# Side-chain replacements in an antibody against a Rhizobium GreA/GreB domain protein

The surface covered by the antibody consisted mainly of β-strands and adjoining loops, with hydrophobic side chains interspersed among charged ones. It belonged to a Rhizobium protein containing a transcription elongation factor GreA/GreB C-terminal domain.

Target sequence: MFKAEEAIAELDKALALSGELISLYRYEGNVSPRIKAHEVTVNAFVRPVKNDELVGDIKLTDLVVIISPSGLGGLAPLKKSDKVLVDGRELNIEIPKPIRMRNVLVRYTLLARG

Starting antibody Fv: VH: QVQLQQSGPRLVRPSQTLSLTCAISGDSISRSTATWSWIRQSPSRGLEWLGRTYGDSDIPNDYAVSVKSRITVNPDTSRNQFTLQLNSVTPEDTALYYCARAISRRQRGLRTLFDYWGQGTLVTVSS VL: QSALTQPASVSGSPGQSITISCTGTSSDIGAIKLVNWYQQHPDKAPKVLLYEVSKRASGVSSRFSGSKSGNTASLTISGLQAEDQADYHCSSLTTNSKWVFGGGTKLTVL

Modelled complex:
Amino acid sequence: MFKAEEAIAELDKALALSGELISLYRYEGNVSPRIKAHEVTVNAFVRPVKNDELVGDIKLTDLVVIISPSGLGGLAPLKKSDKVLVDGRELNIEIPKPIRMRNVLVRYTLLARG
Amino acid sequence: QVQLQQSGPRLVRPSQTLSLTCAISGDSISRSTATWSWIRQSPSRGLEWLGRTYGDSDIPNDYAVSVKSRITVNPDTSRNQFTLQLNSVTPEDTALYYCARAISRRQRGLRTLFDYWGQGTLVTVSS
Amino acid sequence: QSALTQPASVSGSPGQSITISCTGTSSDIGAIKLVNWYQQHPDKAPKVLLYEVSKRASGVSSRFSGSKSGNTASLTISGLQAEDQADYHCSSLTTNSKWVFGGGTKLTVL
Repeated sequence: MFKAEEAIAELDKALALSGELISLYRYEGNVSPRIKAHEVTVNAFVRPVKNDELVGDIKLTDLVVIISPSGLGGLAPLKKSDKVLVDGRELNIEIPKPIRMRNVLVRYTLLARG
Repeated sequence: QVQLQQSGPRLVRPSQTLSLTCAISGDSISRSTATWSWIRQSPSRGLEWLGRTYGDSDIPNDYAVSVKSRITVNPDTSRNQFTLQLNSVTPEDTALYYCARAISRRQRGLRTLFDYWGQGTLVTVSS
Repeated sequence: QSALTQPASVSGSPGQSITISCTGTSSDIGAIKLVNWYQQHPDKAPKVLLYEVSKRASGVSSRFSGSKSGNTASLTISGLQAEDQADYHCSSLTTNSKWVFGGGTKLTVL
């Protein structure tokens, strides 16, 4: 039986081997200038949306960002309107889809839009 | 060819503000694949990253915890330069100050290396 | 003092190999493959040698190589030459997206 801890560890290995570095953060409050809160740098898989994923308001120009729950710190749980920095571009998380095994978070699949 | 040219005073009194300027030629401070940092060097602490600006983007500056309460980095797109202001200096702020560009290698990834550095400005904080 | 630990000095003879260590934590070197090495000759600004642990910057000799294991990164210089006499600095990005540097290592070629 595959445990949640093992699933996370295997994802962390794959991301460290073949992923790219991104930054994730949340802007705090209504202050100016805005303050980045809970900023983290993590490994991620980043790819464009596939044609068979175009459901609802998902757009072909959206990016899919796959990350581990490891290293999210106080940023977890991720929320809509959290930010991801990819290729020098600040993108908005439109859908922070959590994936769970036996009610334990093991992965996020994020839909990011610029 | 990219060059970073530094200017500013070399002697600052304790409790005053240290101000330095880094002028950029051969590149633009608005370049989306770069960030612009201040780094200082002292015999006792070696190299120390102080902070960065993302140029004229809406992304706020990032600062090292050790100086966060006293530091401001100001981009100036009209002059293609950026400045360091470090308030309330003490003799422990005596150091050789560098500006530097951090670049993304090619297409993707974070700005991962400091490829161009200014000539350095030795600032002494002494009464 | 510095966030990353390097030996203060290392020496070697021409033709030898030397290794400079850089030890950090699980929140920098141990977590992220973003260790850079910079060479600094007297009265000059640092110049990047290696980035992303082991990748050589343009024009850098294959005599320079890098690796990491756990929380420790290493720079190895093989076939040591007189012009390699310089200060060497390691750096790493932290998991909260800030840069940290080692205290620097003075390499003397005897």

All structures and outcomes were computed, and none came from an assay. Numbering ran sequentially along each chain, without an antibody convention. Each round compared one replacement with the parent sequence, meaning the best design up to that point.

## 1. Heavy-chain R108K

Heavy-chain R108, in CDR-H3, formed a salt bridge with target E20 and lay against target V46 and D87. There was reason to expect that R108K made binding much weaker. The variant could not be placed reliably on the target. Since lysine kept the charge, arginine's reach or its broad guanidinium group probably mattered.

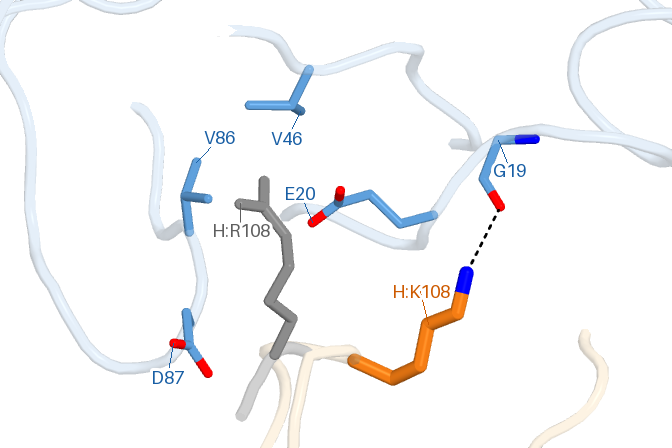
Heavy-chain R108K, with the old side chain in gray, the new one in orange, and target residues including E20, V46 and D87 in blue. Each close-up shows one of several predicted models, with close polar atoms joined by dashes; some don't hold up in repeat predictions, and the text doesn't count them.

## 2. Heavy-chain I59D

Heavy-chain I59, in CDR-H2, rested against target E90. Judged against the parent sequence, I59D conferred greatly diminished predicted binding. No dependable binding arrangement emerged, plausibly because a nonpolar contact had given way to a negative charge beside a glutamate.

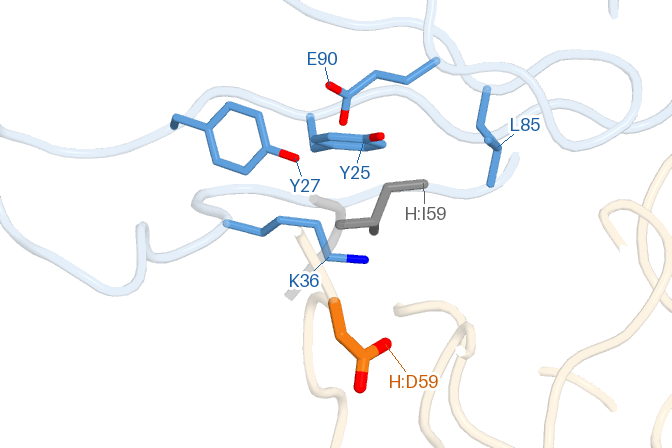
Heavy-chain I59D, superposed on the parent's pose, with target Y25, Y27, K36, L85 and E90.

## 3. Heavy-chain L110P

Heavy-chain L110, in CDR-H3, sat among target L21, I22 and L85. The L110P variant was predicted to bind far more loosely than the parent sequence. Its position on the target was uncertain. Proline probably filled this hydrophobic patch poorly and may also have distorted the loop backbone.

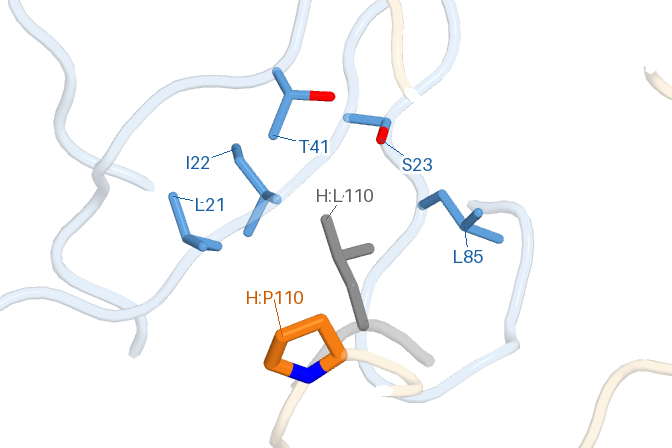
Heavy-chain L110P beside target residues including L21, I22 and L85.

## 4. Light-chain D28N

Light-chain D28, in CDR-L1, had no consistent contact with the target. Were the antibody to take on D28N, the expected result would be essentially unchanged binding. Asparagine likewise found no lasting partner, suggesting that this charge mattered little. The starting design remained the parent sequence.

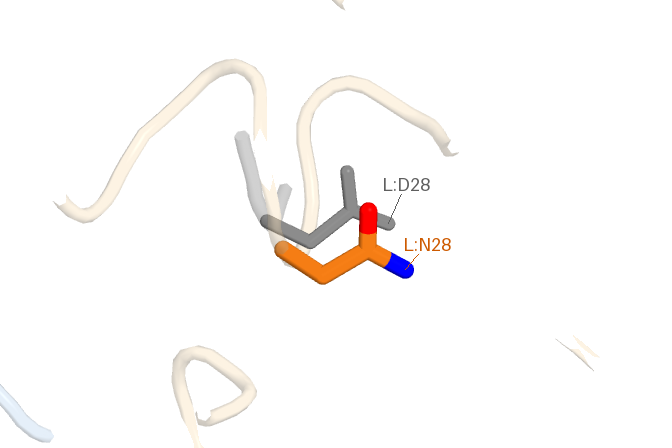
Light-chain D28N, with no target residue near enough to draw.

## 5. Heavy-chain P60Y

Heavy-chain P60, in CDR-H2, lay against target Y27 and K36. P60Y made modelled binding much weaker, and no well-defined complex was obtained. The aromatic ring may have been too large for the site, or the loop may have depended on proline's rigidity.

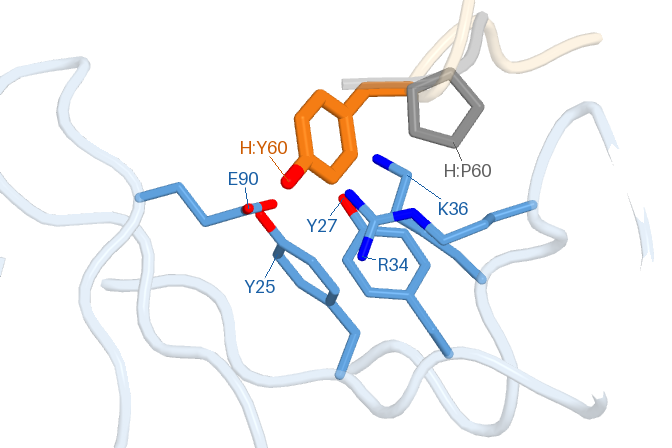
Heavy-chain P60Y, overlaid on the parent's pose, near target residues including Y27 and K36.

## 6. Heavy-chain R111P

Heavy-chain R111, in CDR-H3, only grazed target G88. There were grounds to expect stronger binding from R111P, and it entered the parent sequence.

The proline made no persistent target contact itself. However, heavy-chain R106 gained a hydrogen bond to the backbone of target G19, and heavy-chain R108 gained a backbone-to-backbone hydrogen bond with target D87. Light-chain S97 lost its hydrogen bond to target S23. Proline may have restrained CDR-H3 in a shape that presented its other residues more favorably.

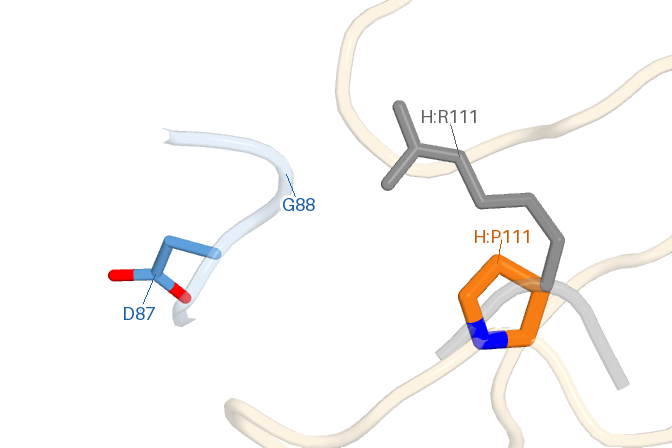
Heavy-chain R111P with target D87 and G88.

## 7. Light-chain S97H

Light-chain S97, in CDR-L3, touched target E39 and made both side-chain and backbone hydrogen bonds with target T41. Relative to the parent sequence, S97H was predicted to diminish binding sharply. The variant had no trustworthy placement. An imidazole ring probably could not fit where the small hydroxyl had bonded.

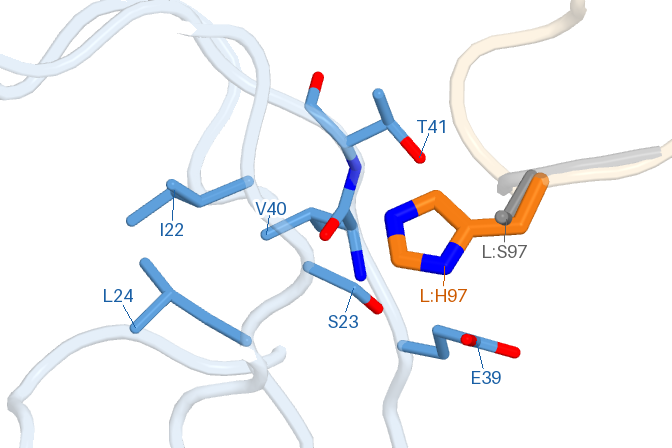
Light-chain S97H, superposed on the parent's pose, with target residues including S23, E39 and T41.

## 8. Light-chain L34V

Light-chain L34, in CDR-L1, leaned on target L21. The L34V variant was predicted to bind about as well as the parent sequence and was not retained. Valine only brushed target L21, which suggested that close packing here was dispensable.

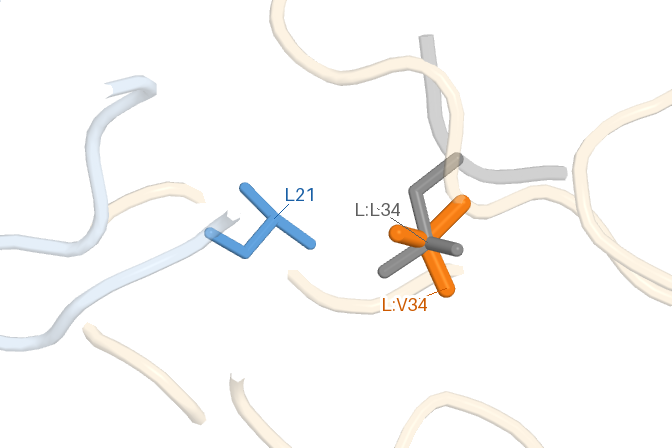
Light-chain L34V beside target L21.

## 9. Heavy-chain Q107R

Heavy-chain Q107, in CDR-H3, made marginal contact with target E20 and D87. Taking on Q107R was expected to improve binding, and the replacement was carried forward. The arginine merely skimmed target D87, so direct contacts did not explain the gain. Longer-range attraction to the acidic residues nearby was one possibility.

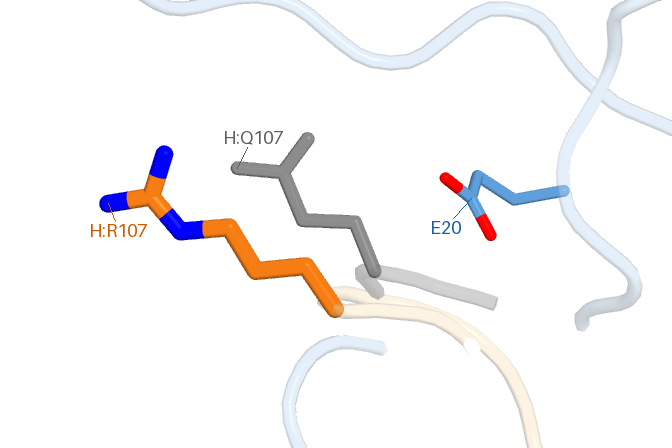
Heavy-chain Q107R near target E20.

## 10. Heavy-chain R106G

Heavy-chain R106, in CDR-H3, hydrogen-bonded to the backbone of target G19 and rested on target E20. R106G made predicted binding far weaker. Glycine held no stable contact, and heavy-chain R108 lost a salt bridge with target D87, although light-chain S97 regained its bond to target S23. Removing the arginine probably both cost direct contacts and unsettled the neighboring part of the loop.

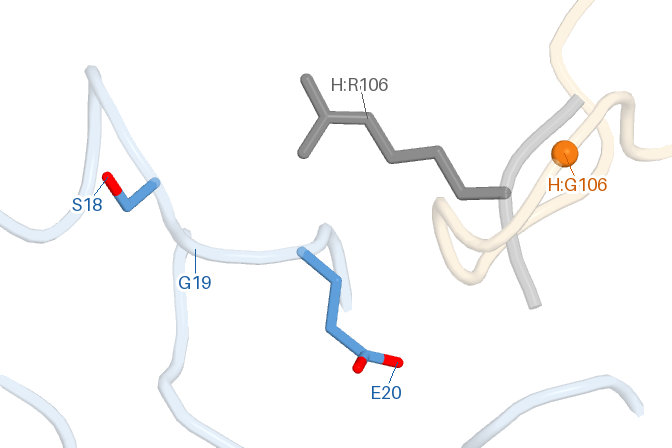
Heavy-chain R106G with target S18, G19 and E20.

## 11. Light-chain L34A

Light-chain L34 still lay against target L21 in the parent sequence. There was reason to expect that L34A strengthened binding, and it was kept.

Alanine scarcely reached target L21. Heavy-chain R106 lost its hydrogen bond to target G19, and light-chain S97 lost its backbone hydrogen bond to target T41, so the contacts offered no clear explanation. A very small side chain may have let the interface settle differently, with valine still too bulky to allow this.

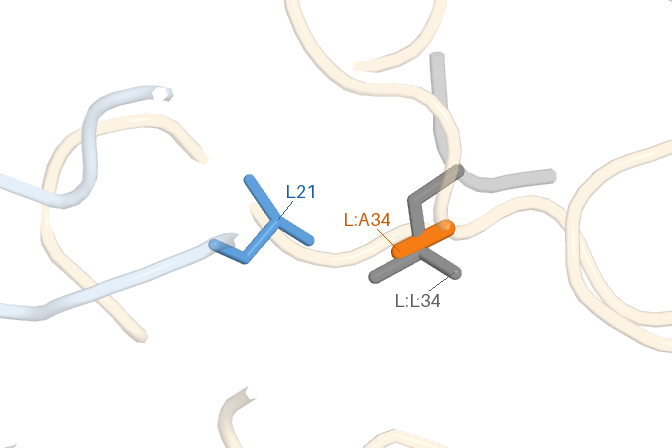
Light-chain L34A beside target L21.

## 12. Heavy-chain S57P

Heavy-chain S57, in CDR-H2, had no regular partner on the target. Compared with the parent sequence, S57P conferred much poorer computed binding. Proline also stayed out of steady contact, but heavy-chain Y54 lost its hydrogen bond to target K36. The backbone constraint probably altered the shape of CDR-H2.

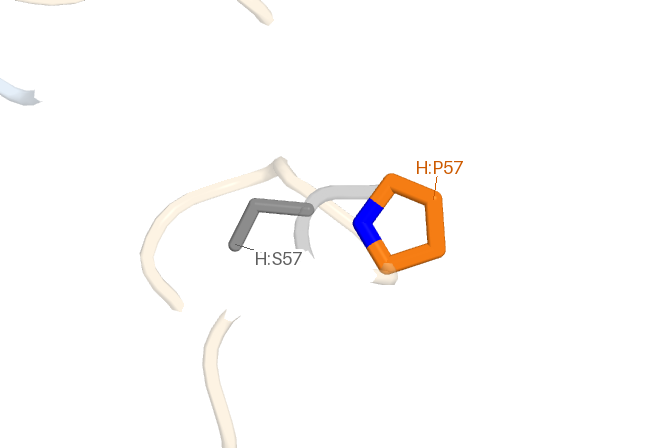
Heavy-chain S57P, with no target residue within drawing distance.

## 13. Light-chain K33Y

Light-chain K33, in CDR-L1, lightly touched the helical target residues A16 and L17. The K33Y variant was predicted to be a looser binder than the parent sequence. Tyrosine instead grazed target L21, and the hydrogen bond between heavy-chain Y54 and target K36 disappeared. That change in the other chain hinted at a shift in how the antibody sat, although the cause remained unclear.

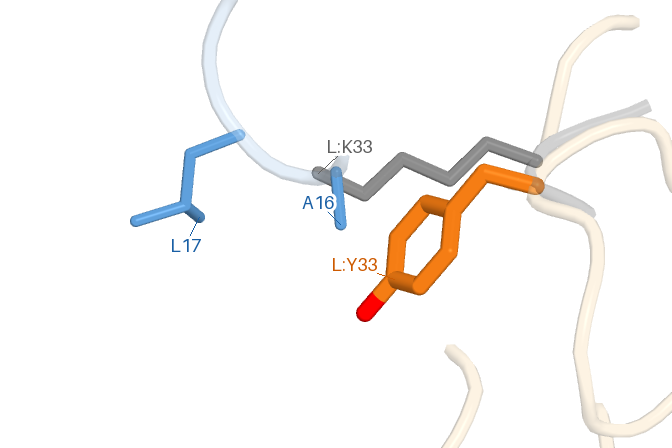
Light-chain K33Y with target A16 and L17.

## 14. Heavy-chain R106S

In the parent sequence, heavy-chain R106 now lay along target E20 and formed a salt bridge with it. Were the antibody to take on R106S, the predicted result would be a large loss of binding. Serine maintained no target contact, and heavy-chain R108 lost both its packing and its salt bridge with target D87. Because serine and glycine fared alike, the missing arginine was a likelier cause than glycine's flexibility alone.

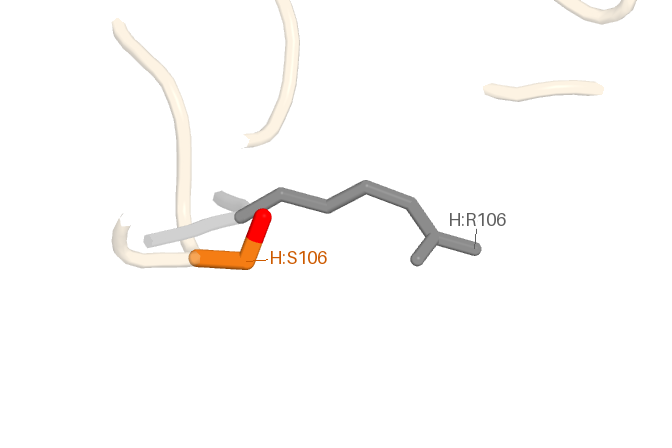
Heavy-chain R106S, with the parent laid onto the variant's pose and no target residue close enough to draw.

## The resulting design and the target's preferences

The best design carried heavy-chain Q107R + R111P and light-chain L34A. It was predicted to bind far better than the starting antibody, and its interface was modelled with confidence.

Final antibody Fv: VH: QVQLQQSGPRLVRPSQTLSLTCAISGDSISRSTATWSWIRQSPSRGLEWLGRTYGDSDIPNDYAVSVKSRITVNPDTSRNQFTLQLNSVTPEDTALYYCARAISRRRRGLPTLFDYWGQGTLVTVSS VL: QSALTQPASVSGSPGQSITISCTGTSSDIGAIKAVNWYQQHPDKAPKVLLYEVSKRASGVSSRFSGSKSGNTASLTISGLQAEDQADYHCSSLTTNSKWVFGGGTKLTVL

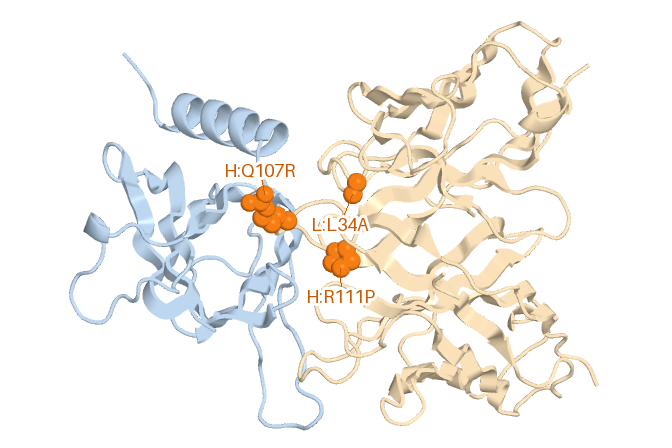
The whole final complex, with the target in pale blue, the antibody in pale orange and the side chains that differ from the start as orange spheres.

The predictions favored a positively charged CDR-H3 facing target E20 and D87. Arginines at heavy-chain 106 and 108 supplied the salt bridges, and another at 107 helped despite little contact. Heavy-chain L110 provided a hydrophobic side chain against target L21, I22 and L85, along with a backbone hydrogen bond to target L21.

In CDR-H2, the predictions favored nonpolar heavy-chain I59 against target E90 and compact heavy-chain P60 against target Y27 and K36. In the light chain they favored small residues: serine at 97, bonded to target T41, and alanine at 34. Other contacts were present but never tested by replacement, including heavy-chain Y54 and D62 with target K36, light-chain I32 with target L21, and light-chain T95 with target T41.

The predictions disfavored shortening heavy-chain R106, lysine at heavy-chain 108, aspartate at heavy-chain 59, and aromatic rings at heavy-chain 60 or light-chain 33 and 97. The effect of proline depended on its place in the heavy chain: it was favored at 60 and 111, but strongly disfavored at 57 and 110.